# Substitutions in a minibinder against a lactoylglutathione lyase-like lyase

An aspartate on a surface loop marked one edge of the site, its negative charge set beside a stretch rich in proline and alanine. The target was a lactoylglutathione lyase-like lyase from Verrucomicrobiota, and the binder was a helical miniprotein of 85 residues. All structures and outcomes came from computer prediction, and none was measured in an experiment.

Target sequence: MSHHPSLSGGFHHVALRLDNWDAAVAFYRDVLGFSIHVAWSRPDGLRCALLDIGGNCRLEIFEDPAARPIPASEATGPLLHMALHAADVDVAIERVRAAGYPVTRGPEDVTIKTTNGLGPVSVRLAFFSGPAGEVWELFKSDCA

Starting binder sequence: SRSAELLEQHYEEAQEIARKFNSGEYSAEEAADEILKLAKEYIEKDPENENAYKAQANHMFRMAIAKLPRKEYLSLKKSFEAALQ

Here is the predicted structure of the unmutated complex.
């Protein structure tokens, strides 16, 4: 893809604060298949990591006992969700549900009616709430 | 599947308890007690998914109380996690 030469690869990471580190890492690693790429600690002993999430992208996580989860009912800020490429949305979302995390939409087929001449775009998607209340989307499309 | 149906039912019932807390019908302590009772009932019915029911319960309660003052949130979270074990 062509980008400005000083930019070399799109997203490197998104960062989260977590008040439930052990449960969150277990979910990200065992259910979503992320792997710990870099791990370190703050001087106060609170844990930090960059998780490899595929596609040369990372999720950066910071242990913070004072952090609060985000209630799903308060998605009023400008950042709505993060989306993962999913080879099989149905299989992936079933793993999420079986682990006890809320599936808040789908799995379902959606057709995007485009306005830029691309024609209809078919998508398979699902949404779930992660360990900090953050919204995740699983997304598969040949055209999007 | 039966397991997928039970997990969905548990989530929906727990969500209703959270709505009662959000509306003021339940105190945080009442919501905690009802969510714990519900999780234990589902674990008795479907013990193979014990960890998933515990995850659902903990997630629902933490999301429901997330806006409480910091000290109250931390106290409730700690006591709920202990009781859930």
């Amino acid at each position: 893809m062509s980008h400005h030469p000083s930019l070399s690869g799109g997203f490197h990471h998104v960062a989260l604060r977590l008040d439930n580190w052990d449960a969150a890492v277990a979910f990200y690693r065992d259910v979503l298949g992320f792997s710990i790429h870099v791990a370190w600690s703050r001087p106060d002993g609170l844990r930090c990591a960059l998780l490899d999430i595929g596609g040369n992208c990372r999720l950066e996580i910071f242990e913070d006992p004072a952090a609060r989860p985000i209630p799903a009912s308060e998605a009023t800020g400008p950042l709505l969700h993060m989306a993962l490429h999913a080879a099989d949305v149905d299989v992936a979302i079933e793993r999420v549900r079986a682990a006890g995390y809320p599936v808040t939409r789908g799995p379902e087929d959606v057709t995007i009616k485009t306005t830029n001449g691309l024609g209809p775009v078919s998508v398979r998607l699902a949404f779930f709430s992660g360990p900090a209340g953050e919204v995740w989307e699983l997304f598969k499309s040949d055209c999007a | 599947s039966r397991s997928a149906e039970l997990l969905e039912q548990h989530y929906e019932e727990a969500q209703e308890i959270a709505r009662k807390f959000n509306s003021g019908e339940y105190s945080a302590e009442e919501a905690a007690d009802e969510i714990l009772k519900l999780a234990k009932e589902y674990i008795e019915k479907d013990p193979e998914n014990e960890n998933a029911y515990k995850a659902q319960a903990n997630h629902m309660f933490r999301m429901a109380i997330a806006k409480l003052p910091r000290k109250e949130y931390l106290s409730l979270k700690k006591s709920f996690e202990a009781a859930l074990q």

In the starting complex, binder helix 3 ran from target G100 and P102 toward the aspartate, D19. The binder loop that followed, together with helix 4, lay along the target loop from P65 to E74. Each variant was made from, and compared with, the best design so far, called the reference.

## Trial 1: L68F/R70L

L68F/R70L ranked far lower than the starting design. Binder L68, in the loop, had formed a hydrogen bond through its backbone to target R68, while R70 on helix 4 rested against target A66. The variant could not be placed reliably on the target, so it was unclear whether the bulkier ring or the lost charge was responsible.

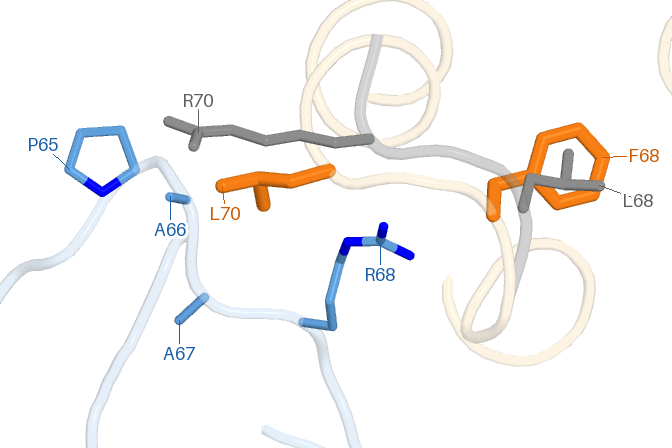
L68F/R70L laid onto the earlier design's pose, with old side chains in gray, new ones in orange and target P65, A66, A67 and R68 in blue. Here and below, any dashes link polar atoms that lie close in one sampled model; the text goes by what most predictions agree on, which may be fewer bonds.

## Trial 2: K67E/R70E

K67E/R70E came out about level in the prediction and was not kept. Binder K67, in the loop, had lain against target P71 and formed a salt bridge with E74. The new E67 only grazed target R68 and P71, and E70 made little contact with A66 and R68. Since both charge reversals were tolerated, the bridge to E74 appeared dispensable.

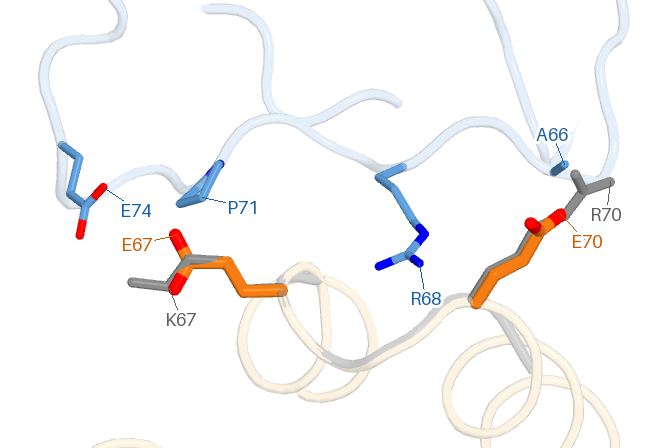
K67E/R70E with target A66, R68, P71 and E74.

## Trial 3: R62M

R62M was predicted to impair binding severely. From helix 3, binder R62 had made a salt bridge with target D19, touched N20 and P69, and donated a hydrogen bond to the backbone of P131. Methionine is also long and flexible, but it has neither a charge nor a side-chain donor. Losing those polar interactions probably explained why no dependable binding arrangement emerged.

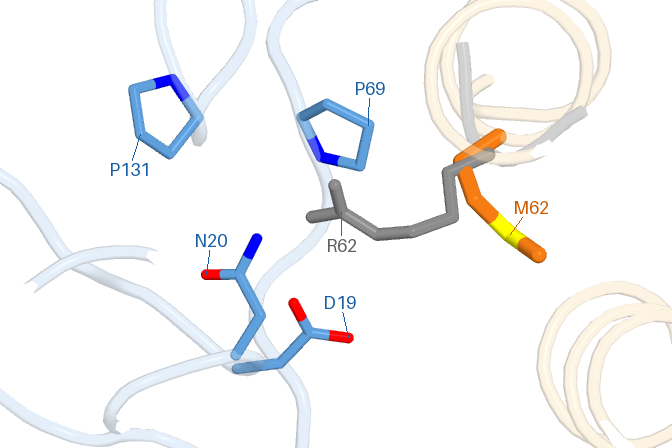
R62M among target D19, N20, P69 and P131.

## Trial 4: L68E/Y73F

With L68E/Y73F, predicted binding hardly changed, and the reference stood. Binder E68 kept the backbone hydrogen bond to target R68. On helix 4, F73 still lay against target R68 and P69 but lacked the hydroxyl that had bonded to D19. Elsewhere, binder R62 lost contact with target P69, and K67 lost its bridge to E74. The tyrosine hydroxyl therefore seemed to contribute little.

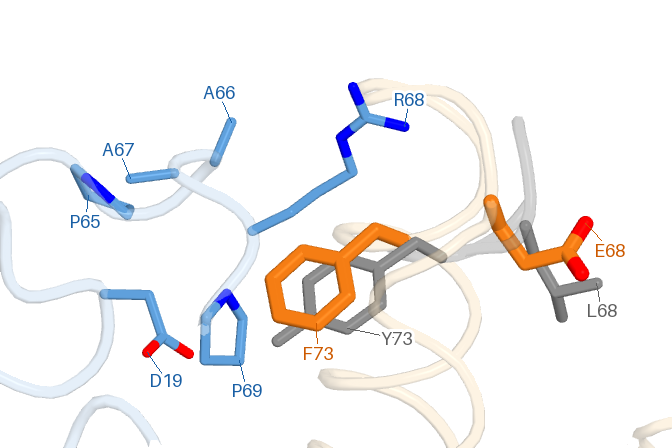
L68E/Y73F beside target D19 and the loop from P65 to P69.

## Trial 5: L68I

L68I came out ahead in the prediction and became the reference. The backbone hydrogen bond from this binder loop position to target R68 persisted. The differences lay on helix 3, where H59 settled against target S129 and gave up a hydrogen bond to the G130 backbone, while A55 left target G100. Isoleucine branches close to the backbone and may have steadied the loop, but the contacts offered no clear explanation.

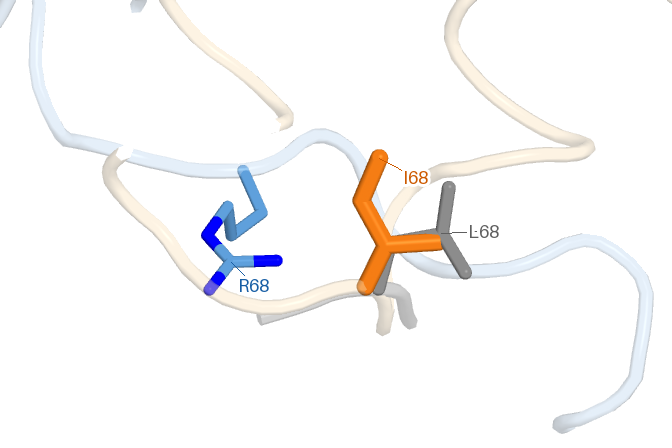
L68I next to target R68.

## Trial 6: R62K

R62K ranked alongside the new reference and was not adopted. The binder's lysine retained the salt bridge with target D19 and the contact with P69, though not the interactions with N20 and P131. Among other shifts, binder A52 and A55 gained contact with the target's A99 to Y101 stretch, and Y73 lost its hydrogen bond to D19. Set against methionine, lysine suggested that the important feature here was a positive charge within reach of D19.

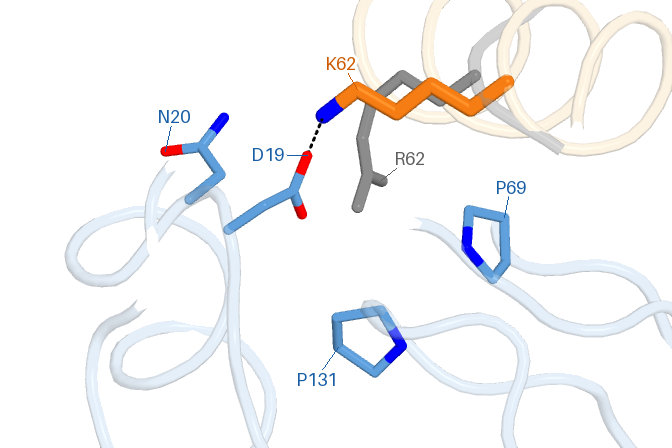
R62K with target D19, N20, P69 and P131.

## Trial 7: M63W/R70Y

The M63W/R70Y variant was much less likely to bind, by the model. Binder M63 on helix 3 had nestled among target P69, A72 and G133, whereas R70 only brushed A66 and R68. No reliable complex was predicted. A rigid indole may have been too large for the space that methionine occupied, although a contribution from R70Y could not be excluded.

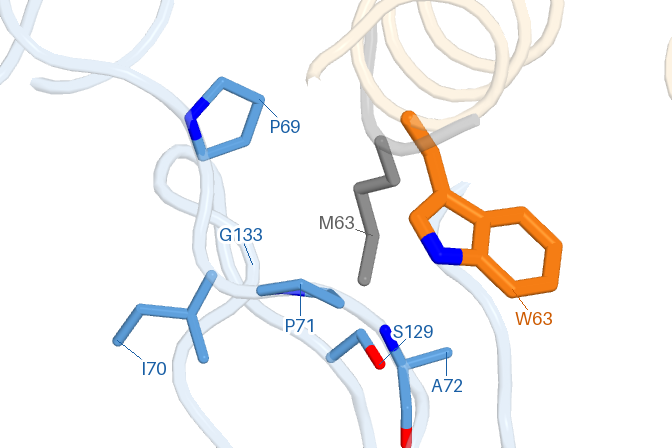
M63W among target P69, I70, P71, A72, S129 and G133.

## Trial 8: L74V/E81L

L74V/E81L was predicted to improve binding, and both substitutions were carried forward. Both sat on binder helix 4 at the margin of the interface. V74 rested on target A66, which leucine had only skimmed, and L81 lightly touched target N20, where glutamate had had no steady partner.

On helix 3, binder A52 and A55 met target A99 and G100, and H59 traded its packing against S129 for the hydrogen bond to G130. Binder R62 drew away from target N20 and P69. Removing a negative charge from the neighborhood of D19 may have helped, but neither substitution was tested alone.

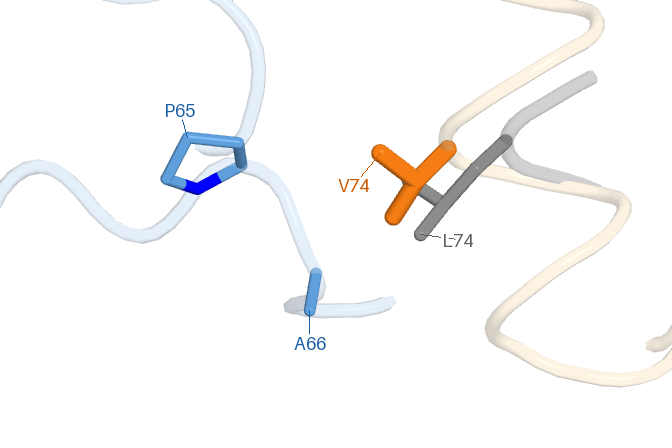
L74V beside target P65 and A66.

## Trial 9: Y11M/R70W

Y11M/R70W fell behind the reference in the prediction. On binder helix 1, methionine still contacted target P102, as tyrosine had. Binder R70 had donated a hydrogen bond to the backbone of target A66, despite lying near the like charge of R68, and tryptophan scarcely reached either residue. Binder A66 gained a backbone hydrogen bond to target R68, while A55 lost G100. Aromatic rings stack well on proline, so the cost could have come from losing the tyrosine ring, from the change at position 70, or from both.

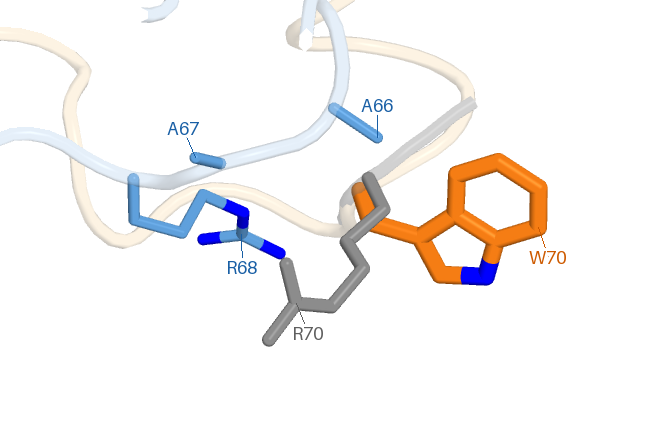
R70W near target A66, A67 and R68.

## Trial 10: Y73V/L81Y

Y73V/L81Y ranked far below the reference. Binder Y73 had lain against target P69 and bonded to D19, while L81 was peripheral. The variant had no trustworthy position on the target. Because phenylalanine had been tolerated at position 73, a plausible reading was that valine was too short to replace the ring, though L81Y might also have interfered.

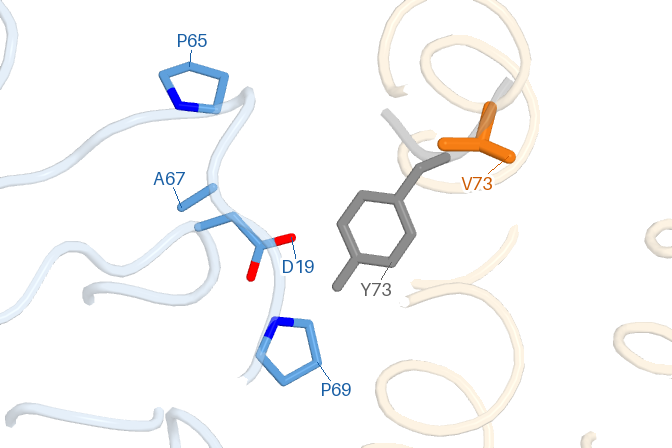
Y73V with target D19, P65, A67 and P69.

## Trial 11: A55I/V74L

The A55I/V74L variant was predicted to bind more tightly and took over as the reference. On binder helix 3, I55 covered target G100 and Y101 as alanine had, but with a larger nonpolar side chain. Position 74 returned to its starting leucine and lost contact with target A66.

Binder Q56 regained a backbone-to-backbone hydrogen bond with target G100, and binder L7 reached R97. Binder H59 shifted toward target S129 and away from Y101 and G130, and A52 left A99. Glycine leaves its backbone exposed, so isoleucine may have covered that flat patch better, although the paired change left the credit uncertain.

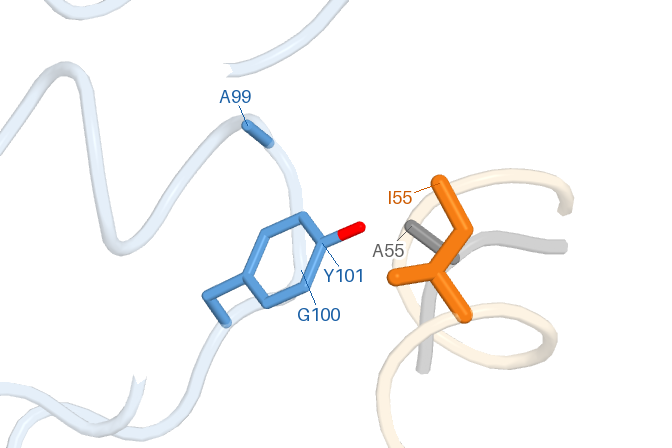
A55I facing target A99, G100 and Y101.

## Trial 12: E8W/K67F

Predicted binding was much weaker with E8W/K67F. On binder helix 1, position 8 exchanged a glancing contact with target R97 for one with V103. Binder F67 stayed against target P71 but could not bridge to E74. Binder R70 also left target R68, while Y73 regained its hydrogen bond to D19. The E74 bridge had been lost without penalty before, so poor accommodation of one or both aromatic groups seemed more likely, though the contacts did not show it.

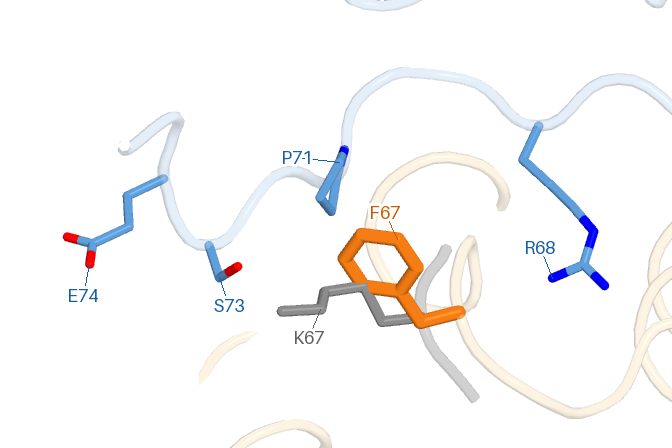
K67F beside target R68, P71, S73 and E74.

## Trial 13: M63Q/R70K

M63Q/R70K left the ranking essentially unchanged and was not retained. Binder Q63 gave up methionine's contacts with target P69 and G133, instead bonding to the backbone of I70 and resting against P71 and A72. Binder K70 lay against target R68 as arginine had. Glutamine resembles methionine in size and flexibility, which suggested that fit mattered more than hydrophobicity at position 63.

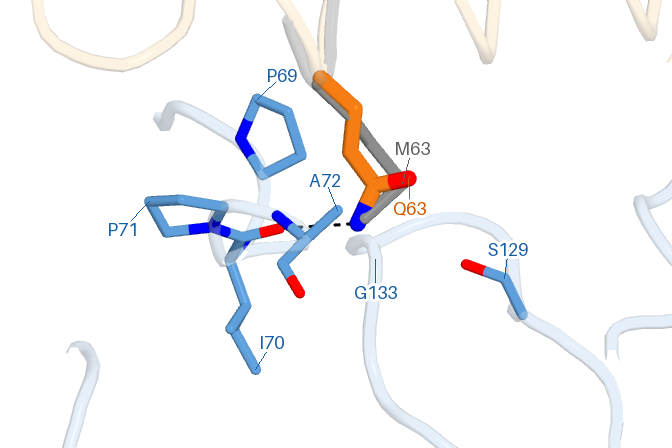
M63Q among target P69, I70, P71, A72, S129 and G133.

## Trial 14: A52D/Y73E

A52D/Y73E came out far behind in the prediction. Binder A52 on helix 3 had just reached target A98 to G100, and the Y73 ring had covered target R68 and P69. The variant yielded no credible complex. Y73E removed the ring and would have put a negative charge near target D19, a likely liability, although the aspartate at position 52 might have added its own cost.

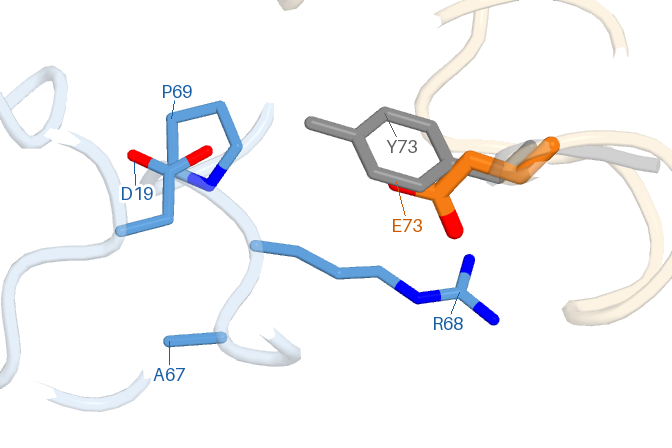
Y73E laid onto the earlier design's pose, with target D19, A67, R68 and P69.

## Trial 15: M63Y/R70Q

By the model, M63Y/R70Q made binding far less likely. Binder Y63 touched target I70 and G133 but lost P69 and A72, including the backbone hydrogen bond to A72. Binder Q70 remained well engaged, forming hydrogen bonds to target R68 and the A66 backbone. Together with the tryptophan variant, this pointed to an aromatic ring fitting poorly at position 63.

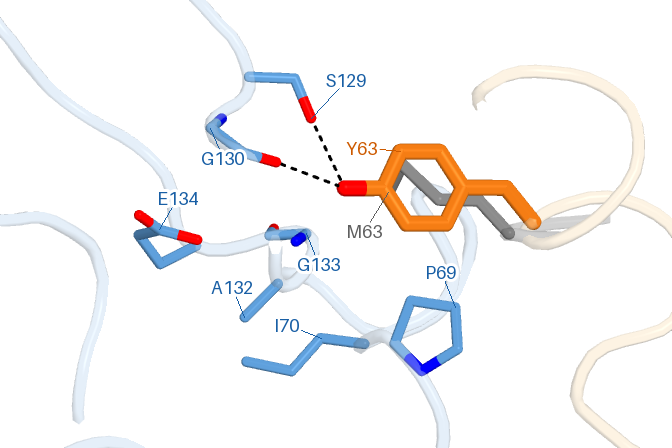
M63Y with target P69, I70, S129, G130 and G133.

## Trial 16: R70P/K77N

R70P/K77N was predicted to bind more weakly than the reference. On binder helix 4, the shorter, neutral N77 lost lysine's salt bridge with target D19, and P70 kept only a faint contact with target R68. Binder H59, R62 and Y73 gained contacts, but L7 left target R97 and Q56 lost its hydrogen bond to G100. Either the missing bridge or proline's constraint on the backbone could have accounted for the decline.

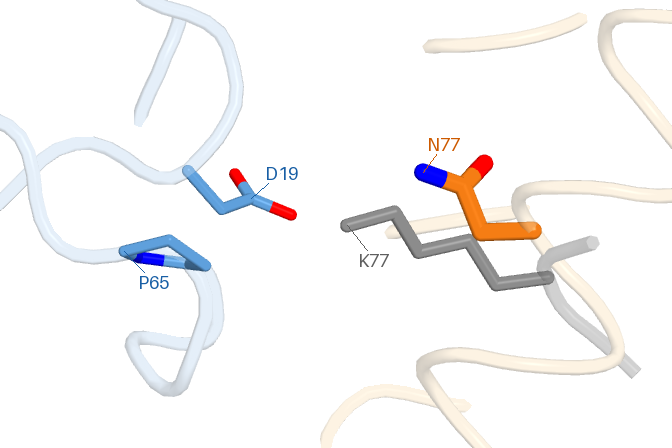
K77N near target D19 and P65.

## The resulting design: A55I/L68I/E81L

The best design was the reference established in trial 11. It ranked far higher than the start, and its interface was predicted with confidence.

Final binder sequence: SRSAELLEQHYEEAQEIARKFNSGEYSAEEAADEILKLAKEYIEKDPENENAYKIQANHMFRMAIAKIPRKEYLSLKKSFLAALQ

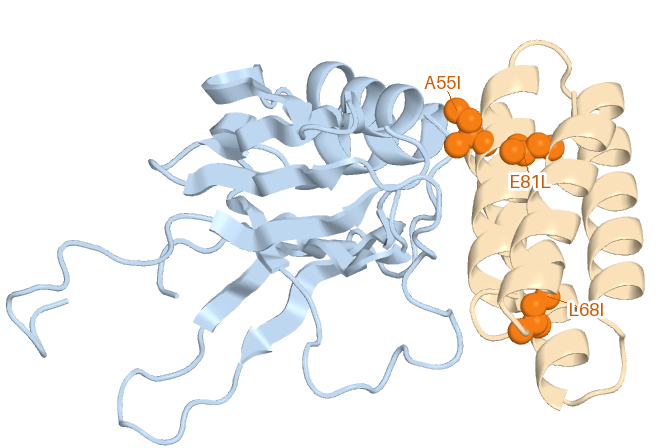
The whole final complex, with the target in pale blue, the binder in pale orange and the side chains of A55I, L68I and E81L as orange spheres.

## What the target wanted from a binder

The predictions favored positive charge facing target D19. Arginine or lysine served at binder position 62, where methionine was strongly disfavored, and lysine at 77 probably added support. Along the target's proline-rich loop, they favored an aromatic ring at binder position 73, with or without a hydroxyl, and a flexible, medium-sized side chain such as methionine or glutamine at 63. Isoleucine was preferred to leucine at binder position 68, which held target R68 through its backbone.

Around target G100 to P102, the best design used binder I55, Y11, H59 and the backbone of Q56, and at the far margin it carried leucine in place of glutamate at 81. The salt bridge to target E74 appeared optional, and binder position 70 accepted either charge.

The predictions argued against aromatic residues at 63, valine or glutamate at 73, and the combinations E8W/K67F, L68F/R70L, Y11M/R70W and R70P/K77N. Only the preferences at 62 and for isoleucine at 68 rested on single substitutions, and the others were inferred from pairs or from modelled contacts.